The target is FMN-dependent NADH-azoreductase from Duganella.

Target sequence: MNILHIDSCALGDHSTSRQITAAAIAALTAENEQATVLYRDLAASPLSHASGPLLQVISQRWDADIPMNAELRAEALQSASLLQEFQDADVVVLGAPMHNFSVPSTLKAWMDRLLELQLAAGRRPADLHLVLVTAGCTVMGLQSEDELLDNHEIQLKAAFQFMGVSRLHLVRKLHDLAPALVAFQHAA

Starting minibinder: GYRMELFDLRNGRGRRFVLVIAFDEKNHAVGLFILPALEPDDREVVRVDDERYEIYVEDGELRARRL

Co-folded model of the target and the binder:
């Protein structure tokens, strides 16, 4: 079982989303000794923002005045590698907390590369399970926090459904985790 | 015609895949294609504008030819 584990929260050890993604990985690997985990910490090792030229290359929507150079080629290769490992996963455990009404900027950089490639290369259905951990909100502690997270989750669901993910499991709090993992434990 | 650059790559998990970048006569990239890893008998086809190219392995190396 190929697991892709992605964290994006900037808060390190104080991050609720990091605690929940770690608990998900521990549970998945305890149930399957042959599971392998690829880990990406997008906060610790951030991708650059996708430049206009990069987005044109990976979406195949060229401005004729933008020549390929070695840096742009390397970024295109990196973007292709990121999409390919996402599509090769059986399970993706993704920390996507709400920072300032959206995903962390480092997660957005990763999402932009994948979404633009999906637009251009033709959609490949992903037969994977996405455990989407939205725990942690940096917006003020208002009664509307749940409504803000509902909107955050709607946008994330739409993006990953566009990427071909049909098996998406939302985890807002730790107690949501066990129900989200049941399908993997029975399908494995 | 177009010039093809072919890359036999590994993702972060070490799984092989192929990337193809097509270039025009001004050396501008005009196509980008992600293909599965190719074994010697595998064939893949990519399309750039109205031209089609076959991607294959010959003598252990990735090759492209216009169809």
């Amino acid at each position: 079982m190929n697991i892709l584990h992605i964290d994006s929260c900037a808060l390190g050890d104080h991050s609720t989303s990091r605690q929940i993604t770690a608990a998900a990985i521990a549970a998945l690997t305890a149930e399957n000794e042959q599971a392998t985990v690829l880990y990406r910490d997008l906060a610790a090792s951030p991708l650059s923002h996708a430049s206009g030229p990069l987005l044109q290359v990976i979406s195949q929507r060229w401005d004729a005045d933008i020549p390929m150079n070695a840096e742009l080629r390397a970024e295109a290769l990196q973007s292709a590698s990121l999409l390919q490992e996402f599509q090769d996963a059986d399970v993706v455990v993704l920390g996507a907390p709400m920072h300032n009404f959206s995903v962390p900027s480092t997660l957005k950089a990763w999402m932009d590369r994948l979404l633009e490639l999906q637009l251009a290369a033709g959609r490949r259905p992903a037969d994977l399970h996405l455990v989407l951990v939205t725990a942690g909100c940096t917006v003020m502690g208002l009664q509307s926090e749940d409504e803000l997270l509902d909107n955050h989750e709607i946008q994330l669901k739409a993006a990953f459904q566009f990427m071909g993910v049909s098996r998406l499991h939302l985890v807002r709090k730790l107690h949501d985790l066990a129900p989200a993992l049941v399908a993997f434990q029975h399908a494995a | 015609g177009y010039r093809m650059e072919l890359f036999d790559l590994r993702n972060g998990r070490g799984r092989r895949f192929v990337l193809v970048i097509a270039f025009d006569e001004k050396n501008h990239a005009v196509g980008l294609f992600i293909l599965p890893a190719l074994e010697p008998d595998d064939r893949e086809v990519v399309r750039v504008d109205d031209e089609r190219y076959e991607i294959y392995v010959e003598d252990g190396e990735l090759r492209a030819r216009r169809l």

All structures and binding effects here are model predictions, and experiments could show something different.

## Round 1: Phe23 to Glu

Binder Phe23, on the second strand, rests against target Met68. If you mutate it to Glu, predicted binding goes up.

Glu23 keeps the Met68 contact and adds a salt bridge to target Arg73, which probably explains the gain. Nearby, binder Asn27 and Ala29 form backbone hydrogen bonds with target Met68 and Ile66, although backbone bonds to target Gln60 and Glu85 drop out. This variant becomes the running best.

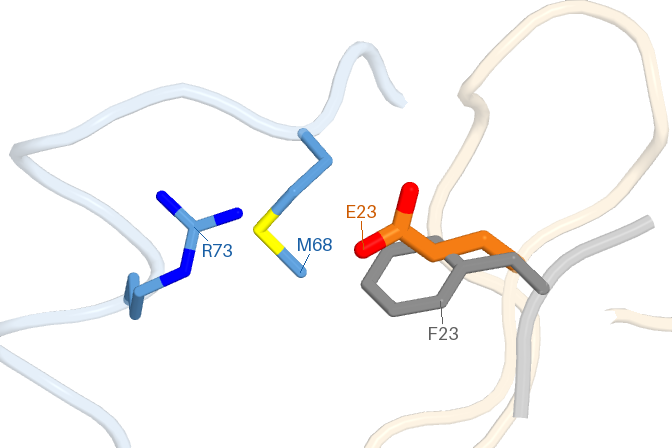
Phe23 to Glu, with the old side chain in gray, the new one in orange, and target Met68 and Arg73 in blue. The close-ups each come from a single predicted structure, whose polar contacts are dashed; some don't hold up in repeat predictions, and the text doesn't count them.

## Round 2: Glu5 to Tyr and Arg15 to Tyr

Binder Glu5, on the first strand, forms a salt bridge with target Arg73, and binder Arg15, on the second, forms one with target Asp88. Here is the call for changing both to Tyr: predicted binding is sharply down.

The binder can no longer be placed reliably on the target. Losing both charge pairs is a plausible cause, but their effects cannot be separated. Neither mutation is kept.

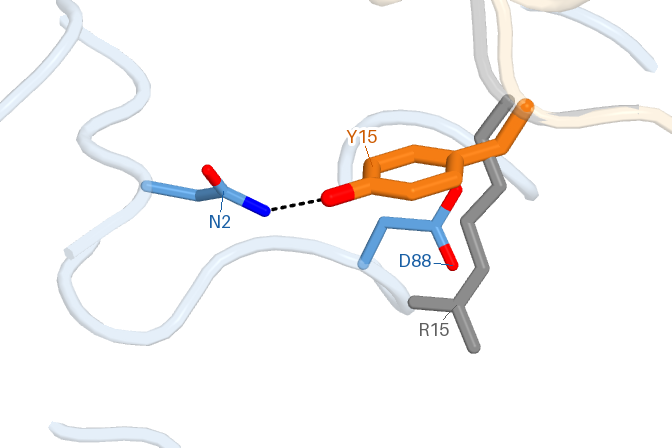
Arg15 to Tyr, with target Asn2 and Asp88.

## Round 3: Asn11 to Gln

Binder Asn11, at the end of the first strand, only grazes target Ser81, Gln84, Glu85 and Asp88. The binder bearing Gln here is predicted to stick about as well as the running best.

The longer amide hydrogen bonds to target Ser81, while binder Arg13 loses its bonds to the backbone of target Ile3 and Thr36. These changes may cancel out. The running best is unchanged.

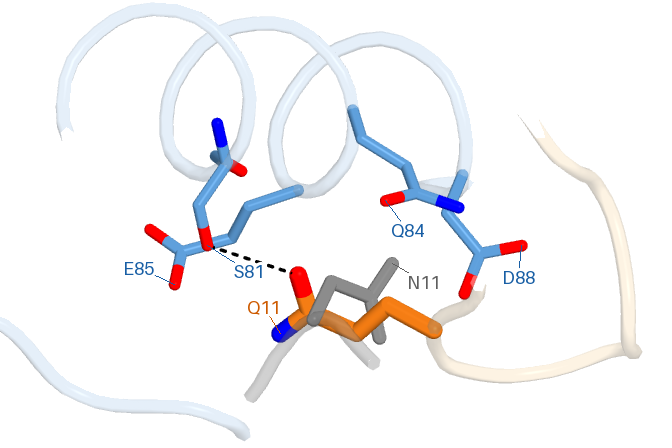
Asn11 to Gln, with target Ser81, Gln84, Glu85 and Asp88.

## Round 4: Gly31 to Asn

Binder Gly31 sits on the third strand, in faint contact with target Val57. The predicted outcome for Asn here, compared with the running best, is a loss.

Asn31 lies against target Gln60 and hydrogen bonds to it. However, binder Val30 loses its packing and backbone bond with target Trp62, and binder Ala29 comes off target Met68. Making room for a side chain seems to unsettle the neighbors, so Gly31 stays.

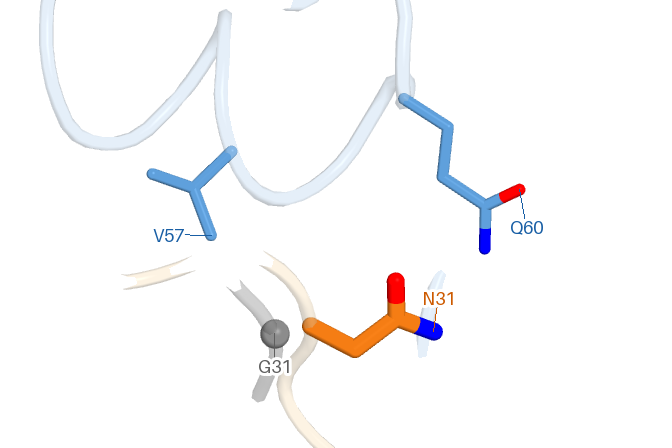
Gly31 to Asn, with target Val57 and Gln60.

## Round 5: Asn27 to Asp

Binder Asn27, in a loop, hydrogen bonds to the backbone of target Met68 through both its own backbone and its side chain. The Asp variant comes out as no gain and no loss in predicted binding.

Only the bond between backbones survives, which suggests that the side-chain bond adds little. The mutation is not carried forward.

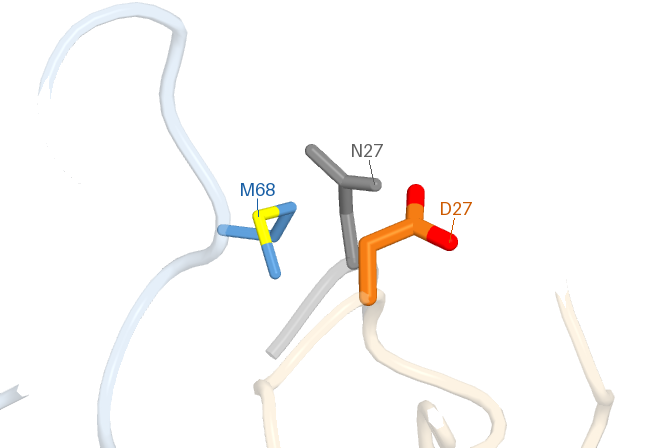
Asn27 to Asp, with target Met68.

## Round 6: Asn27 to Val and His28 to Tyr

In the same binder loop, Asn27 bonds to target Met68 and His28 leans on target Asp65 and Ile66. If you make them Val and Tyr respectively, predicted binding falls a long way.

No trustworthy bound arrangement emerges, so there are no contacts to explain the loss. Branched Val may disfavor a turn that suits Asn and Asp, or Tyr may be too bulky. Both are discarded.

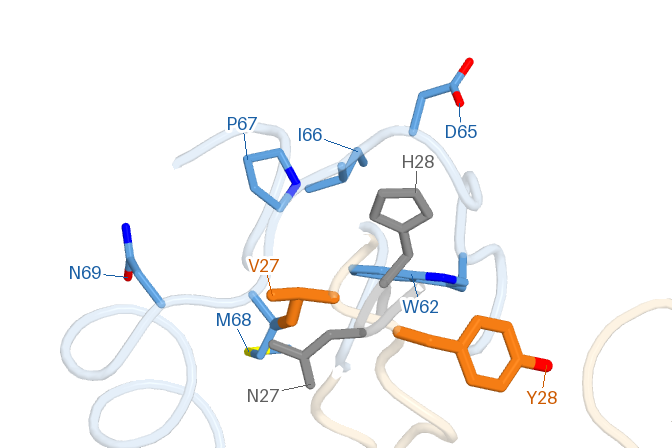
Asn27 to Val and His28 to Tyr, with target Trp62 and Asp65 through Asn69.

## Round 7: Glu5 to Tyr and Phe33 to Asn

Binder Glu5 pairs with target Arg73, while binder Phe33, on the third strand, just brushes target Gln60. The call for Tyr5 with Asn33: predicted binding is far down.

The model cannot settle on a complex. Both variants containing Tyr5 have fared badly, which casts suspicion on it, but neither tests it alone. Replacing Phe33 with a small polar residue could also weaken the binder's fold. The running best stands.

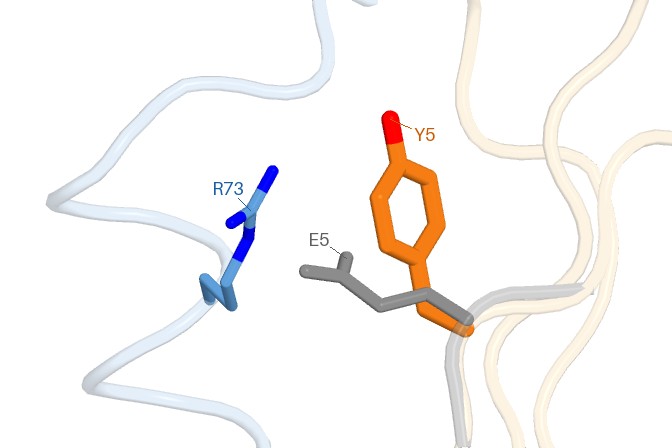
Glu5 to Tyr, with target Arg73.

## Round 8: Ile34 to Glu and Val48 to Arg

Binder Ile34, on the third strand, nestles against target Ala80, Gln84 and Leu117. Binder Val48, on the fourth, hardly reaches target Gln60. Against the running best, the computed outcome for Glu34 with Arg48 is a large loss.

The binder's position becomes uncertain. Burying a carboxylate beside the target's Ala and Leu would probably be costly, though Arg48 may contribute too. Neither is kept.

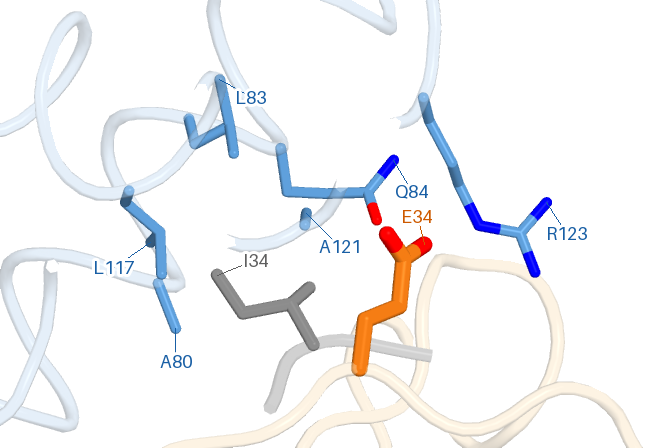
Ile34 to Glu, with target residues including Ala80, Gln84 and Leu117.

## Round 9: Arg47 to Tyr

Binder Arg47, on the fourth strand, hydrogen bonds through its backbone to target Gln60. With Tyr here, the binder is expected to hold on about as well as the running best.

Tyr47 makes the same backbone bond, so the side chain probably matters little to the interface. Arg47 stays.

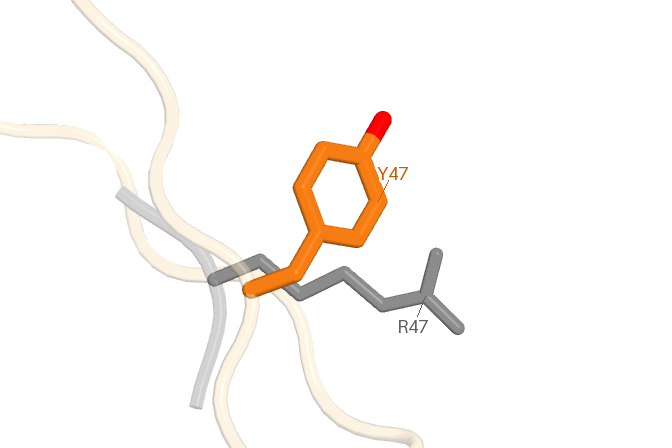
Arg47 to Tyr, with no target residue near enough to be drawn.

## Round 10: Phe17 to Tyr

Binder Phe17, on the second strand, lies across Ala80, Ser81 and Gln84 of a target helix. The Tyr variant is a keeper, with better predicted binding.

Tyr17 still covers target Ala80 and Gln84, but loses the Ser81 contact and shows no new hydrogen bond. The contacts do not explain this gain. Tyr17 joins the running best.

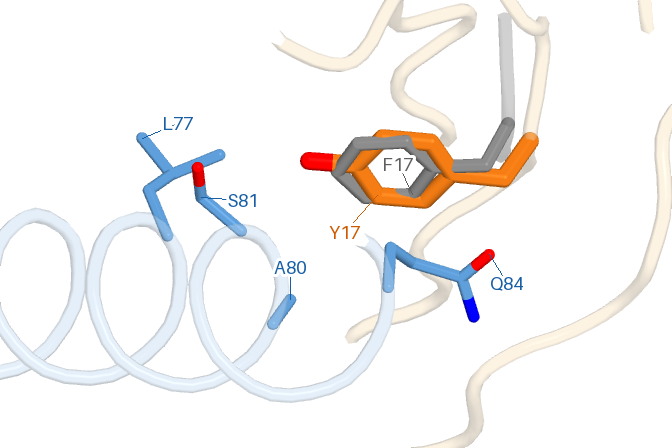
Phe17 to Tyr, with target Leu77, Ala80, Ser81 and Gln84.

## Round 11: Leu19 to Tyr and Asn27 to Val

Binder Leu19, on the second strand, meets target Leu77, and binder Asn27 pairs backbones with target Met68. If you put in Tyr19 and Val27, modelled binding drops steeply.

There is no dependable complex to inspect. Tyr may crowd the target helix, or Val may strain the binder loop, as suspected in round 6. Neither effect is isolated, and both mutations are dropped.

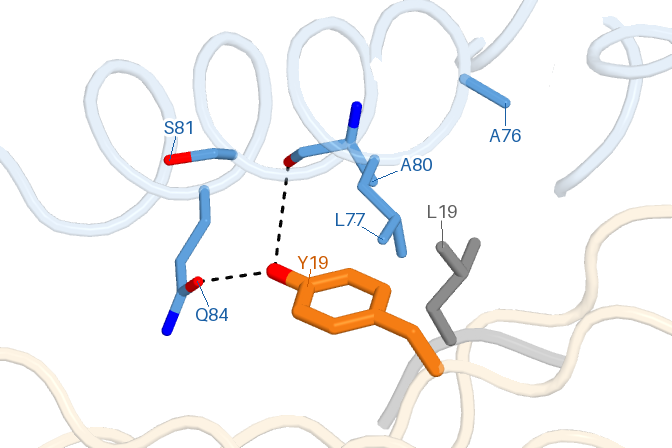
Leu19 to Tyr, with target Ala76, Leu77, Ala80, Ser81 and Gln84.

## Round 12: Asn11 to Gln and Arg13 to Phe

In the running best, binder Asn11 hydrogen bonds to target Asp88. Binder Arg13, in the adjoining loop, hydrogen bonds to Asn2, Ile3 and Thr36 on the target's strands. Here is the call for Gln11 with Phe13: predicted binding is up.

Phe13 settles among target Asn2, Ile3, Leu4, Thr36, Leu38, Glu85, Asp88 and Ala89. Gln11 keeps the Asp88 bond and lies against target Gln84 and Asp88, while binder Tyr17 gains a bond to the backbone of target Ser81.

Gln11 alone made little difference in round 3, so a ring filling this partly hydrophobic patch is the likelier explanation. The background has changed since then, however, and the two may cooperate. Both are carried forward.

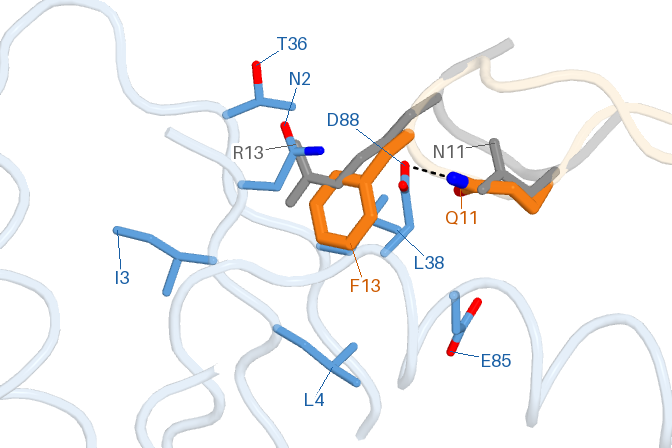
Arg13 to Phe and Asn11 to Gln, with target Asn2, Ile3, Leu4, Thr36, Leu38, Glu85 and Asp88.

## Round 13: Leu9 to Ala and Tyr17 to Phe

Binder Leu9, on the first strand, skims target Leu77. Binder Tyr17 bonds to target Ser81 and rests on Gln84. The predicted outcome for Ala9 with Phe17, relative to the running best, is a gain.

Ala9 remains marginal at the interface, while Phe17 spans target Leu77, Ala80, Ser81 and Gln84. The backbones of binder Arg10 and Gly12 now bond to target Ser81 and Glu85, although binder Glu5 loses its salt bridge to target Arg73.

Since Tyr beat Phe in round 10, the preferred ring may depend on its neighbors, or the smaller Ala9 may let the strand sit closer. Both mutations enter the running best.

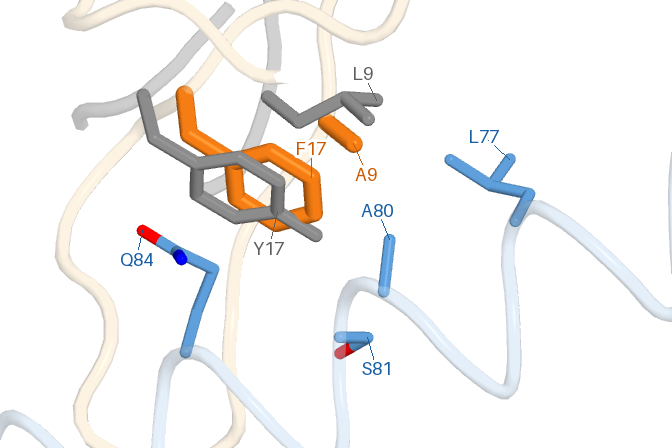
Tyr17 to Phe and Leu9 to Ala, with target Leu77, Ala80, Ser81 and Gln84.

## Round 14: Phe17 to Gly and Ala29 to Leu

Binder Phe17 covers the target helix from Leu77 to Gln84. Binder Ala29, in a loop, touches target Met68 and pairs backbones with Ile66. The binder bearing Gly17 and Leu29 is predicted to stick far worse than the running best.

Leu29 adds packing with target Val57, Trp62 and Ile66, but Gly17 scarcely reaches the helix, and the backbone bonds from binder Arg10 and Gly12 disappear. Losing the ring plausibly outweighs any added packing, though Leu29 is untested alone. Neither is kept.

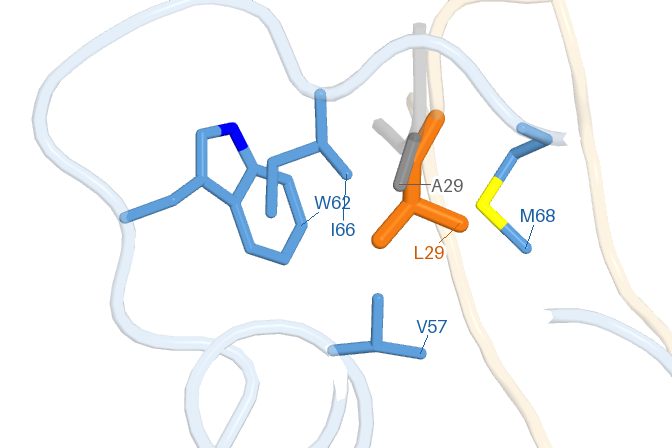
Ala29 to Leu, with target Val57, Trp62, Ile66 and Met68.

## Round 15: Phe13 to Ser and Leu32 to Phe

Binder Phe13 fills the patch around target Leu4 and Leu38. Binder Leu32, on the third strand, contacts target Ile58 and Gln60, with a backbone bond to the latter. The variant with Ser13 and Phe32 is one to drop, as predicted binding is much worse.

Phe32 keeps those contacts and adds target Val57 and Leu117. Ser13 retains only a glancing contact with target Asp88, and binder Arg10 and Gly12 again lose their backbone bonds. The emptied patch is a likely cause, although crowding by Phe32 cannot be excluded.

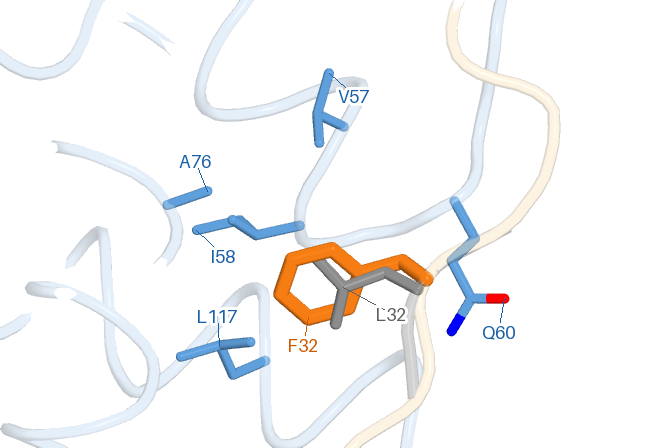
Leu32 to Phe, with target Val57, Ile58, Gln60, Ala76 and Leu117.

## What the predictions favor

The best design overall comes from round 13 and is predicted to bind far better than the start. It carries Leu9 to Ala, Asn11 to Gln, Arg13 to Phe and Phe23 to Glu.

Final sequence: GYRMELFDARQGFGRRFVLVIAEDEKNHAVGLFILPALEPDDREVVRVDDERYEIYVEDGELRARRL

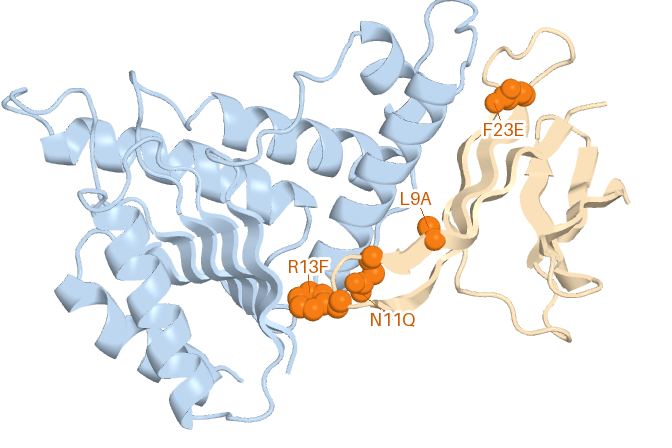
The final complex, with the target in pale blue, the binder in pale orange, and side chains that differ from the start as orange spheres.

The predictions favor a hydrophobic binder face with two aromatic anchors: Phe13 in the patch by target Leu4, Leu38 and Ala89, and Phe or Tyr at 17 over target Ala80 and Gln84. Binder Phe7 and Leu19 cover target Leu77, and binder Ile34 reaches target Leu117.

Around that face, they favor complementary polar groups, with binder Glu23 facing target Arg73, and binder Arg15 and Gln11 facing target Asp88. Backbone hydrogen bonds from binder positions 27, 29 and 32 hold the target loop from Gln60 to Met68. Asn or Asp suits binder position 27, Gly beats Asn at 31, and 47 accepts Arg or Tyr.

The remaining cautions come from paired mutations and are less certain. In the binder, avoid shrinking the rings at 13 and 17, putting a charge at 34, placing Val at 27, or introducing Tyr at 5, 15 or 19. Extra contacts at one position are unlikely to help if an anchor or nearby backbone bonds are lost along the way.